# Mutations in a nanobody designed against a Roseovarius GST N-terminal domain-containing protein

Target sequence: MILIGRYLSPFTRRVAVSLLRLDLPFERQALTAWADLEALRKLNPVGRVPALILDDGEMIFESGAILDEIDRMVGPERALLPADGPERRAALRVTSVALGIMDKAAAARYERVMRPENKIHTPWVEHNIGQARSGLQWLNTELATPPKSVSQAVISAVVAYDFIEFAMSDLVDLSQFPALRDLALRCRDLEAFRETRPEIDL

Starting nanobody, numbered sequentially along the chain: EVQLVESGGGLVQAGGSLRLFCAASGFDVDDFLMAWLRQAPGKRREWVALIFFDGSASYADSVKDRFTISRDNAKNTVSLQMNSLKPEDTAIYFCARWENFRFGLWGQGTQVTVSS

Here is the predicted structure of the unmutated complex.
């Protein structure tokens, strides 16, 4: 399998962490939506990453669709989300809040780094970061007693936290989220998280 | 008209080498993700080597360090150098161009047979 994207994107990183946790081999092509958009549009019509090329040459994108397929491929006993019931819905809520944090933080980051300085709309940056901060507060409460297993909810929450620490620590006071910090520190020495740090693609 | 034509297949002894060629017409090979795929008897078709727009390559684990994909933009060709061939490499080899979500333009294929 080939994972297309850079670990600077939390959406790419959550796929890479998940593949490594499942011991699924892959190679990586570090293309980006900004620097390589013309090339990426030849791969898929919206030019988005992460994308995964399967062994038969079929591509799946975005991170949610990719990980749904991967859970299906490995079966319910190995899957990173529960198969059904209230436990699945609880894991999906945590994962969805983490994805929302990633979305809003990425939007704020793109406004700050992709726009000419004189065209940056600061109220929009603050709006998006405010939503990310609310998500972090909810995750910090919800994961105060985290699951023992490093499954999709934990992966996505830690990846979201790490992205804020990496890219947005000037706008978000992470000392206010000690449960998430402790969870992220516990995961940091695991191979799946160590080998996918955003700094690898700087 | 847009087409791909493979050549260079044949019979080779195990441990031998073979070079496949793919001639493209109607488009430039450096504008697309290009690949070699293979289909062994009774098996699903699978990619073995890809070459991206920037010239970077990826290989299936089964052929890594034995196969090399390259392109010649002046001749508008994609080639596959196959070294240390094994009987398991016996397959029909296809050159293909990427077209949204999958390979969509294919050559007719060229047979490679590796005898023990």
């Amino acid at each position: 399998m080939i994972l297309i994207g850079r670990y600077l994107s939390p959406f790419t990183r959550r796929v890479a962490v998940s593949l490594l946790r499942l011991d699924l081999p892959f190679e990586r092509q570090a293309l980006t939506a900004w620097a390589d958009l013309e090339a990426l549009r030849k791969l898929n019509p919206v030019g988005r990453v992460p994308a995964l090329i399967l062994d038969d040459g079929e591509m799946i994108f975005e991170s949610g669709a990719i990980l749904d397929e991967i859970d299906r491929m490995v079966g319910p006993e190995r899957a990173l989300l529960p198969a059904d019931g209230p436990e699945r819905r609880a894991a999906l809520r945590v994962t969805s809040v983490a994805l929302g944090i990633m979305d809003k933080a990425a939007a704020a980051r793109y406004e700050r780094v992709m726009r000419p300085e004189n065209k940056i709309h600061t109220p929009w940056v603050e709006h998006n970061i405010g939503q990310a901060r609310s998500g972090l507060q909810w995750l910090n409460t919800e994961l105060a007693t985290p699951p023992k297993s490093v499954s999709q909810a934990v992966i996505s929450a830690v990846v979201a936290y790490d992205f804020i620490e990496f890219a947005m620590s000037d706008l978000v006071d992470l000392s206010q989220f000690p449960a998430l910090r402790d969870l992220a520190l516990r995961c940091r020495d695991l191979e799946a998280f160590r080998e996918t740090r955003p700094e690898i693609d700087l | 008209e847009v087409q791909l034509v493979e050549s260079g297949g044949g019979l080779v002894q195990a441990g031998g080498s073979l070079r496949l060629f793919c001639a493209a017409s109607g488009f430039d090979v450096d504008d697309f993700l290009m690949a070699w795929l293979r289909q062994a008897p009774g098996k699903r078709r699978e990619w073995v080597a890809l070459i991206f727009f920037d010239g970077s390559a990826s290989y299936a684990d089964s052929v890594k360090d034995r196969f090399t994909i390259s392109r010649d933009n002046a001749k508008n060709t994609v080639s596959l150098q196959m070294n240390s061939l094994k009987p398991e490499d016996t397959a029909i080899y296809f050159c293909a161009r990427w077209e949204n979500f999958r390979f969509g333009l294919w050559g007719q294929g060229t047979q490679v047979t590796v005898s023990s």

All structures and changes in binding described here are computational predictions, not measurements.

## L50M/F52L/S56G/S58T

These mutations all lie in the nanobody's CDR2, facing target strands. Leu50 and Ser58 rest against target Ile2, Phe52 against Gln29, and Ser56 and Ser58 hydrogen-bond to Gln29, with Ser58 also bonding to Glu27. The mutant is predicted to bind far worse. It has no reliable docked structure, so no single mutation can be blamed, and the starting sequence remains the working design.

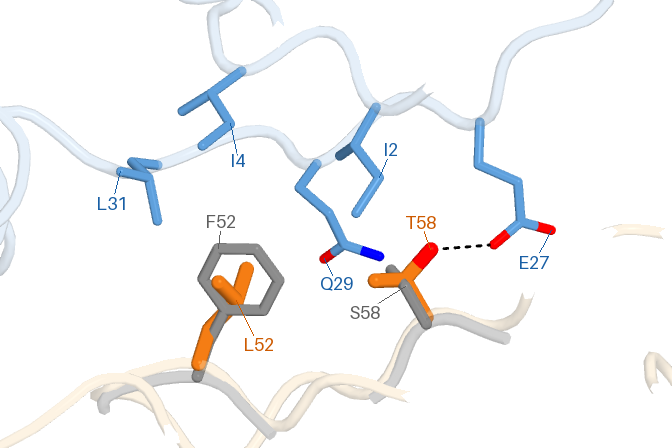
S58T and F52L near target Ile2, Ile4, Glu27, Gln29 and Leu31, with old side chains gray, new ones orange and target residues blue. Here and below, any dashes link polar atoms that lie close in one sampled model; the discussion ignores those that don't recur across predictions.

## D31E/F32W/W98F/F101L

In CDR1, Asp31 hydrogen-bonds through its backbone to the target's helical Lys42, while Phe32 has no stable contact. In CDR3, Trp98 touches target Leu43, Ile53 and Met59 and bonds to the Leu43 backbone. Phe101 forms backbone hydrogen bonds with target Leu43 and Met59 and lies against Asn44, Pro45 and Phe61.

Predicted affinity is higher, and this mutant becomes the working design. The longer Glu31 adds a salt bridge to Lys42, Trp32 leans against that lysine, and nanobody Asn100 gains a backbone bond to it, although Phe53 loses contact with it. Phe98 retains only the packing against Leu43 and Met59, while Leu101 keeps its predecessor's contacts and adds packing against Met59. Closer engagement of Lys42 plausibly helps, but the mutations' contributions cannot be separated here.

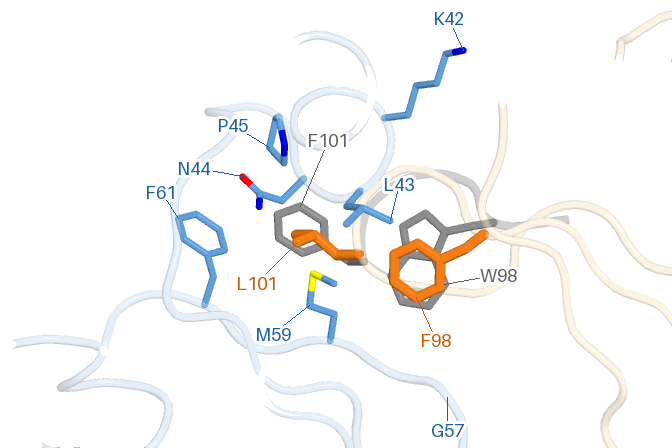
F101L and W98F beside target Lys42, Leu43, Pro45, Met59 and Phe61.

## S56T

Ser56 in CDR2 hydrogen-bonds to target Gln29. With threonine, predicted affinity is about the same. Thr56 only grazes Gln29, suggesting that this bond is dispensable. The working design keeps serine.

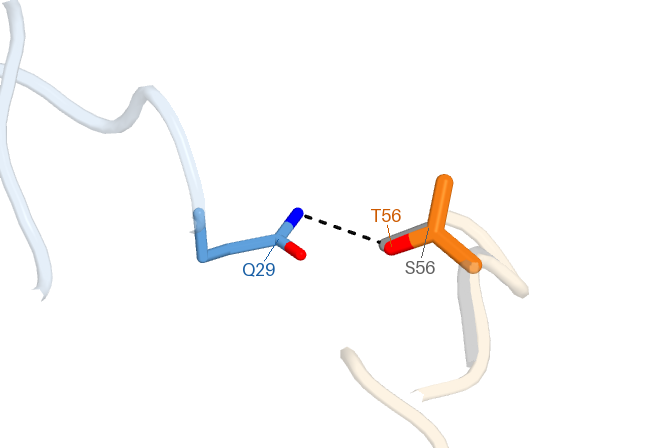
S56T beside target Gln29.

## F52L

The ring of CDR2 Phe52 lies against target Gln29 and Leu31. The leucine mutant is expected to be a weaker binder and is dropped. Leu52 touches the same residues, so the contacts alone do not explain the loss; a flat ring may cover this surface better than a branched chain.

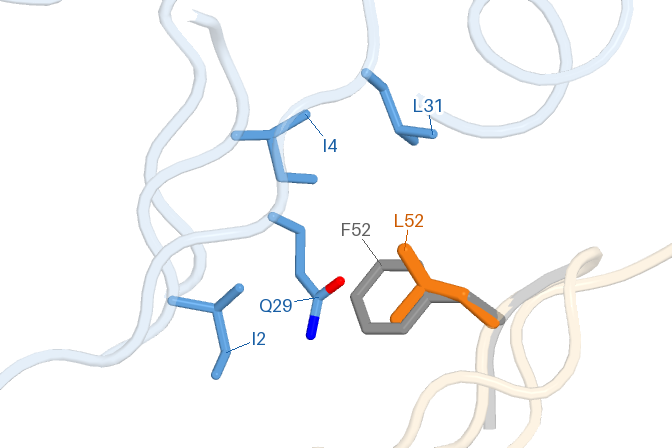
F52L with target Ile2, Ile4, Gln29 and Leu31.

## L33V/N100A/L101F/F103W

CDR1 Leu33 touches target Leu43. In CDR3, Asn100 bonds to the backbone of target Lys42, Leu101 sits against Asn44, Pro45, Met59 and Phe61, and Phe103 covers Gly57. This combination is predicted to bind far worse and is discarded. The backbone bonds and most contacts persist, though Phe101 no longer packs against Met59. The smaller Val33 or bulkier Trp103 might fit less well, but the contacts offer no clear cause.

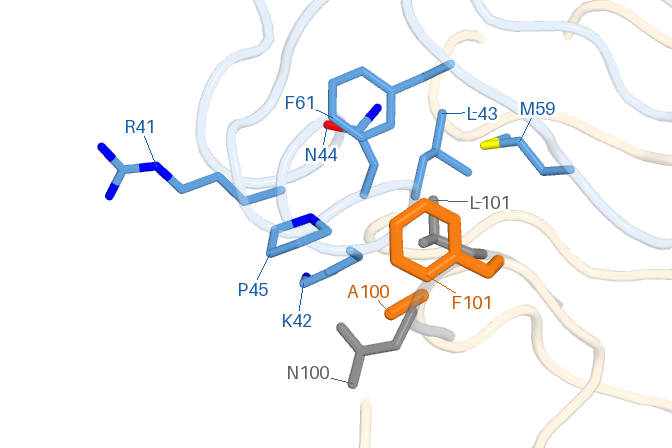
L101F and N100A near target Lys42, Leu43, Pro45, Met59 and Phe61.

## L101F

Besides its side-chain packing, CDR3 Leu101 forms backbone hydrogen bonds with target Leu43 and Met59. Restoring phenylalanine alone leaves predicted affinity essentially unchanged. Phe101 keeps those bonds and gives up the packing against Met59, so either hydrophobic residue appears to suit the site. This position is therefore unlikely to explain, by itself, the earlier gain or the preceding loss. Leu101 stays.

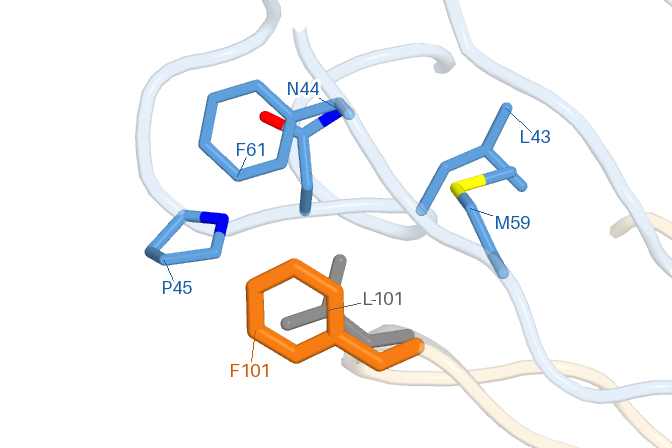
L101F among target Leu43, Asn44, Pro45, Met59 and Phe61.

## S56T/A57F/N100I/F103L

In CDR2, Ser56 bonds to target Gln29, and Ala57 brushes Glu27 and Gln29. In CDR3, Asn100 pairs with the target's Lys42 backbone and Phe103 rests on Gly57. The mutant is expected to be a much weaker binder and is not kept.

Thr56 retains its bond this time, Phe57 finds little to touch, Leu103 still meets Gly57, and Ile100 adds packing against Lys42 and Pro45. However, neighboring Leu101 loses its backbone bond to Met59 and its contact with Asn44. A displaced CDR3 may be responsible, though the mutation causing it is not isolated.

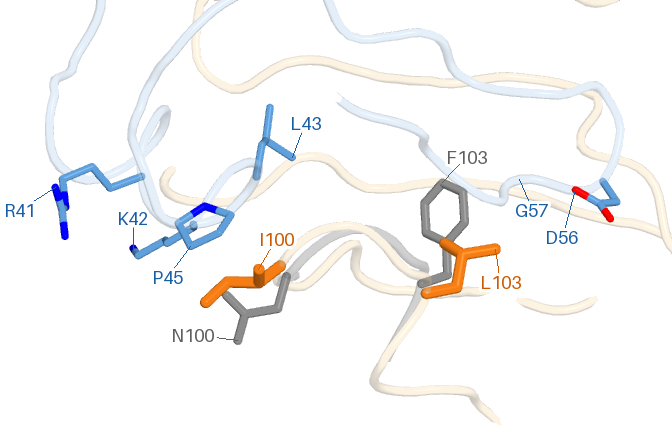
N100I and F103L near target Lys42, Leu43, Pro45, Asp56 and Gly57.

## R102S

Arg102 in CDR3 has only marginal contact with target Gly57. The serine mutant is predicted to bind about equally well. Ser102 is just as peripheral, suggesting that the long, charged side chain contributes little. The working design retains arginine.

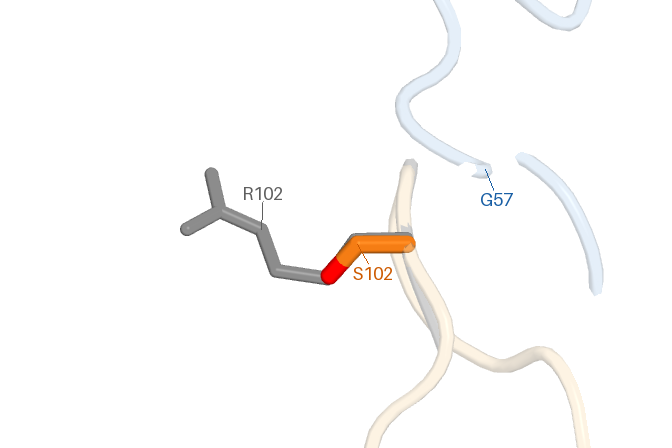
R102S near target Gly57.

## S58H

CDR2 Ser58 touches target Ile2 and hydrogen-bonds to Gln29. With histidine here, the nanobody is predicted to bind better, and the mutation joins the working design.

His58 keeps both contacts and also packs against and hydrogen-bonds to Glu27. Nearby, nanobody Phe52 gains contact with Ile2 and Ile4, and Asp54 bonds to Gln29. The imidazole ring offers both a packing face and polar nitrogens, which probably suits strands that present hydrophobic and polar side chains together.

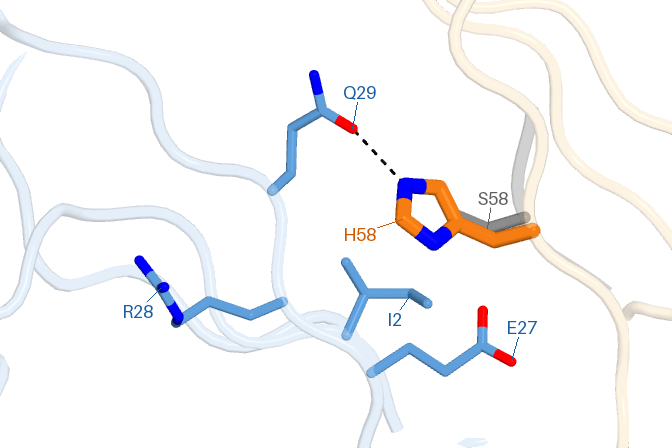
S58H with target Ile2, Glu27, Arg28 and Gln29.

## Y59F

Tyr59 in CDR2 scarcely reaches target Glu27. Removing its hydroxyl makes no appreciable difference to predicted affinity. Phe59 likewise stays at the edge of the interface, where the hydroxyl apparently matters little. Tyrosine is retained.

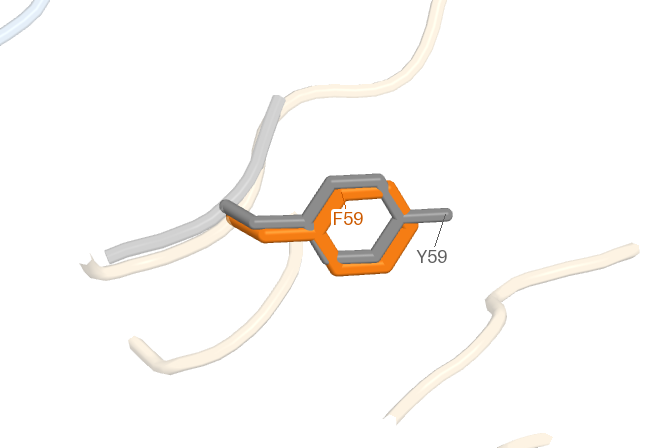
Y59F, with no target residue close enough to be drawn.

## L33H

Leu33 in CDR1 makes a hydrophobic contact with Leu43 on the target helix. Predicted affinity is lower with histidine, so leucine stays. His33 still touches Leu43 and adds packing and a hydrogen bond to the Ala39 backbone. Elsewhere, nanobody Glu31 loses its salt bridge to Lys42, and Phe53 leaves target Leu31. A polar ring beside Leu43 may shift the loops at a cost that the new contacts do not repay.

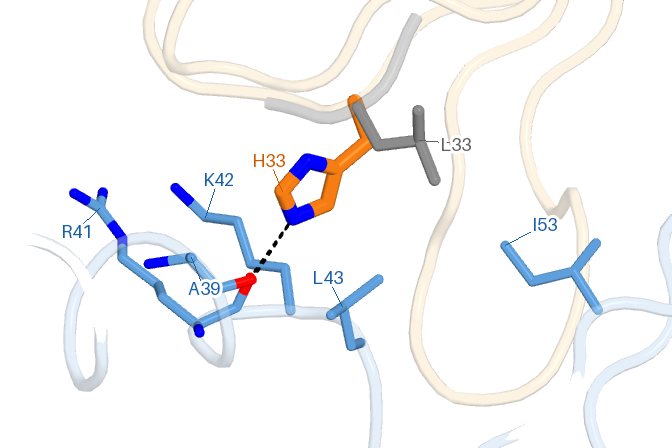
L33H near target Ala39, Lys42, Leu43 and Ile53.

## L50Y/F52Y/S56P/E99W

In CDR2, Leu50 touches target Ile2, Phe52 spans Ile2, Ile4, Gln29 and Leu31, and Ser56 bonds to Gln29. CDR3 Glu99 only skims target Lys42. The mutant is expected to be a far weaker binder and is set aside. Its placement on the target is too uncertain to assign contacts. Crowding around Ile2 or a loop distorted by proline are possible causes.

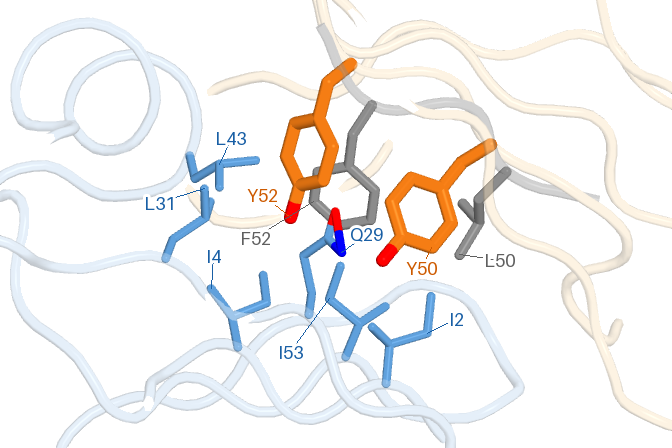
F52Y and L50Y near target Ile2, Ile4, Gln29, Leu31 and Leu43.

## L33F/F52H/F53Y/Y59R

CDR1 Leu33 meets target Leu43. In CDR2, Phe52 covers the patch around target Ile2 and Ile4, Phe53 lies against Leu31, Ala39 and Leu43, and Tyr59 brushes Glu27. Predicted affinity is much lower, and the working design is unchanged. No dependable complex emerges. Placing more polar rings against largely hydrophobic surface may contribute, but the individual effects are unknown.

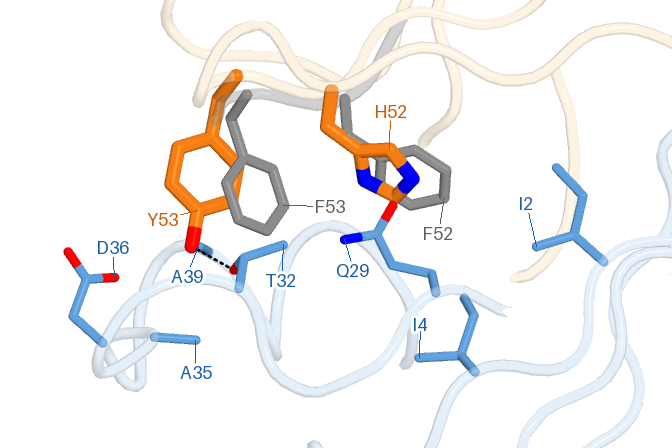
F53Y and F52H near target Ile2, Ile4, Gln29, Ala35 and Ala39.

## L101F with His58 present

In the current working design, CDR3 Leu101 still contacts target Asn44, Pro45, Met59 and Phe61. The phenylalanine mutant is predicted to bind neither better nor worse. As before, it loses the Met59 packing but preserves the backbone bonds to Leu43 and Met59, which may matter more than the choice between these side chains. Leucine is kept.

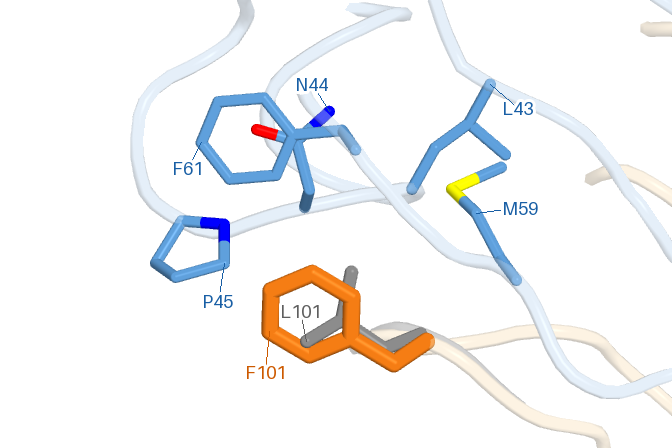
L101F beside target Leu43, Asn44, Pro45, Met59 and Phe61.

## F52Y

CDR2 Phe52 packs against target Ile2, Ile4, Gln29 and Leu31. Adding a hydroxyl gives a mutant predicted to bind far worse, and it is rejected.

Tyr52 touches only Gln29. Nanobody Phe53 also loses target Leu31, Asp54 loses its bond to Gln29, and framework Asp61 comes near the like-charged Glu27. The hydroxyl probably cannot be accommodated against the hydrophobic patch and displaces CDR2. This mutation alone could account for the predicted loss with L50Y/F52Y/S56P/E99W.

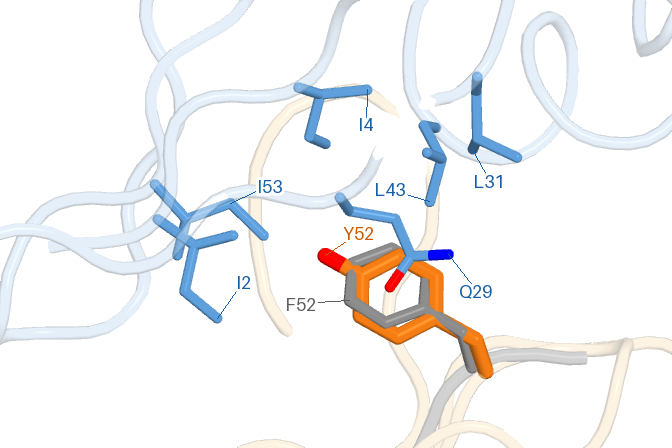
F52Y with target Ile2, Ile4, Gln29, Leu31 and Leu43.

## Final design

The best design carries D31E/F32W/S58H/W98F/F101L. It has a confidently modelled interface and is expected to be a much stronger binder than the starting nanobody.

Final sequence: EVQLVESGGGLVQAGGSLRLFCAASGFDVDEWLMAWLRQAPGKRREWVALIFFDGSAHYADSVKDRFTISRDNAKNTVSLQMNSLKPEDTAIYFCARFENLRFGLWGQGTQVTVSS

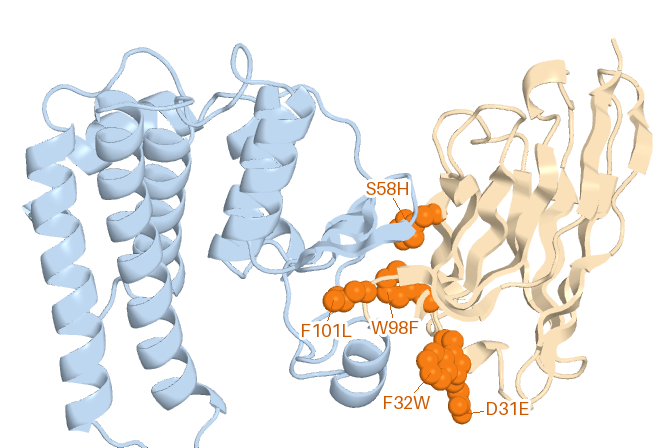
The final complex, with the target pale blue, the nanobody pale orange and side chains that differ from the start as orange spheres.

## What the predictions favor

Against the target's Ile2, Ile4 and Leu31, the predictions favor a nonpolar aromatic ring at nanobody position 52, flanked by Leu50 and Phe53. Position 58 favors histidine, which can both pack and hydrogen-bond to target Glu27 and Gln29. Framework Trp47 against target Ile2 and Asp55, and the Lys64 salt bridge to Glu27, also support the modelled interface, though neither was varied.

At the target helix, the favored design places acidic Glu31 and aromatic Trp32 against Lys42, and hydrophobic Leu33 and Phe98 against Leu43; positions 31, 32 and 98 were only changed together. The CDR3 backbone bonds to target Lys42, Leu43 and Met59 appear worth preserving, with either leucine or phenylalanine at 101.

Nanobody positions 56, 59 and 102 tolerate threonine, phenylalanine and serine, respectively, without predicted benefit. The predictions disfavor leucine and especially tyrosine at 52, histidine at 33, and the combinations tried that change 100 and 103 together.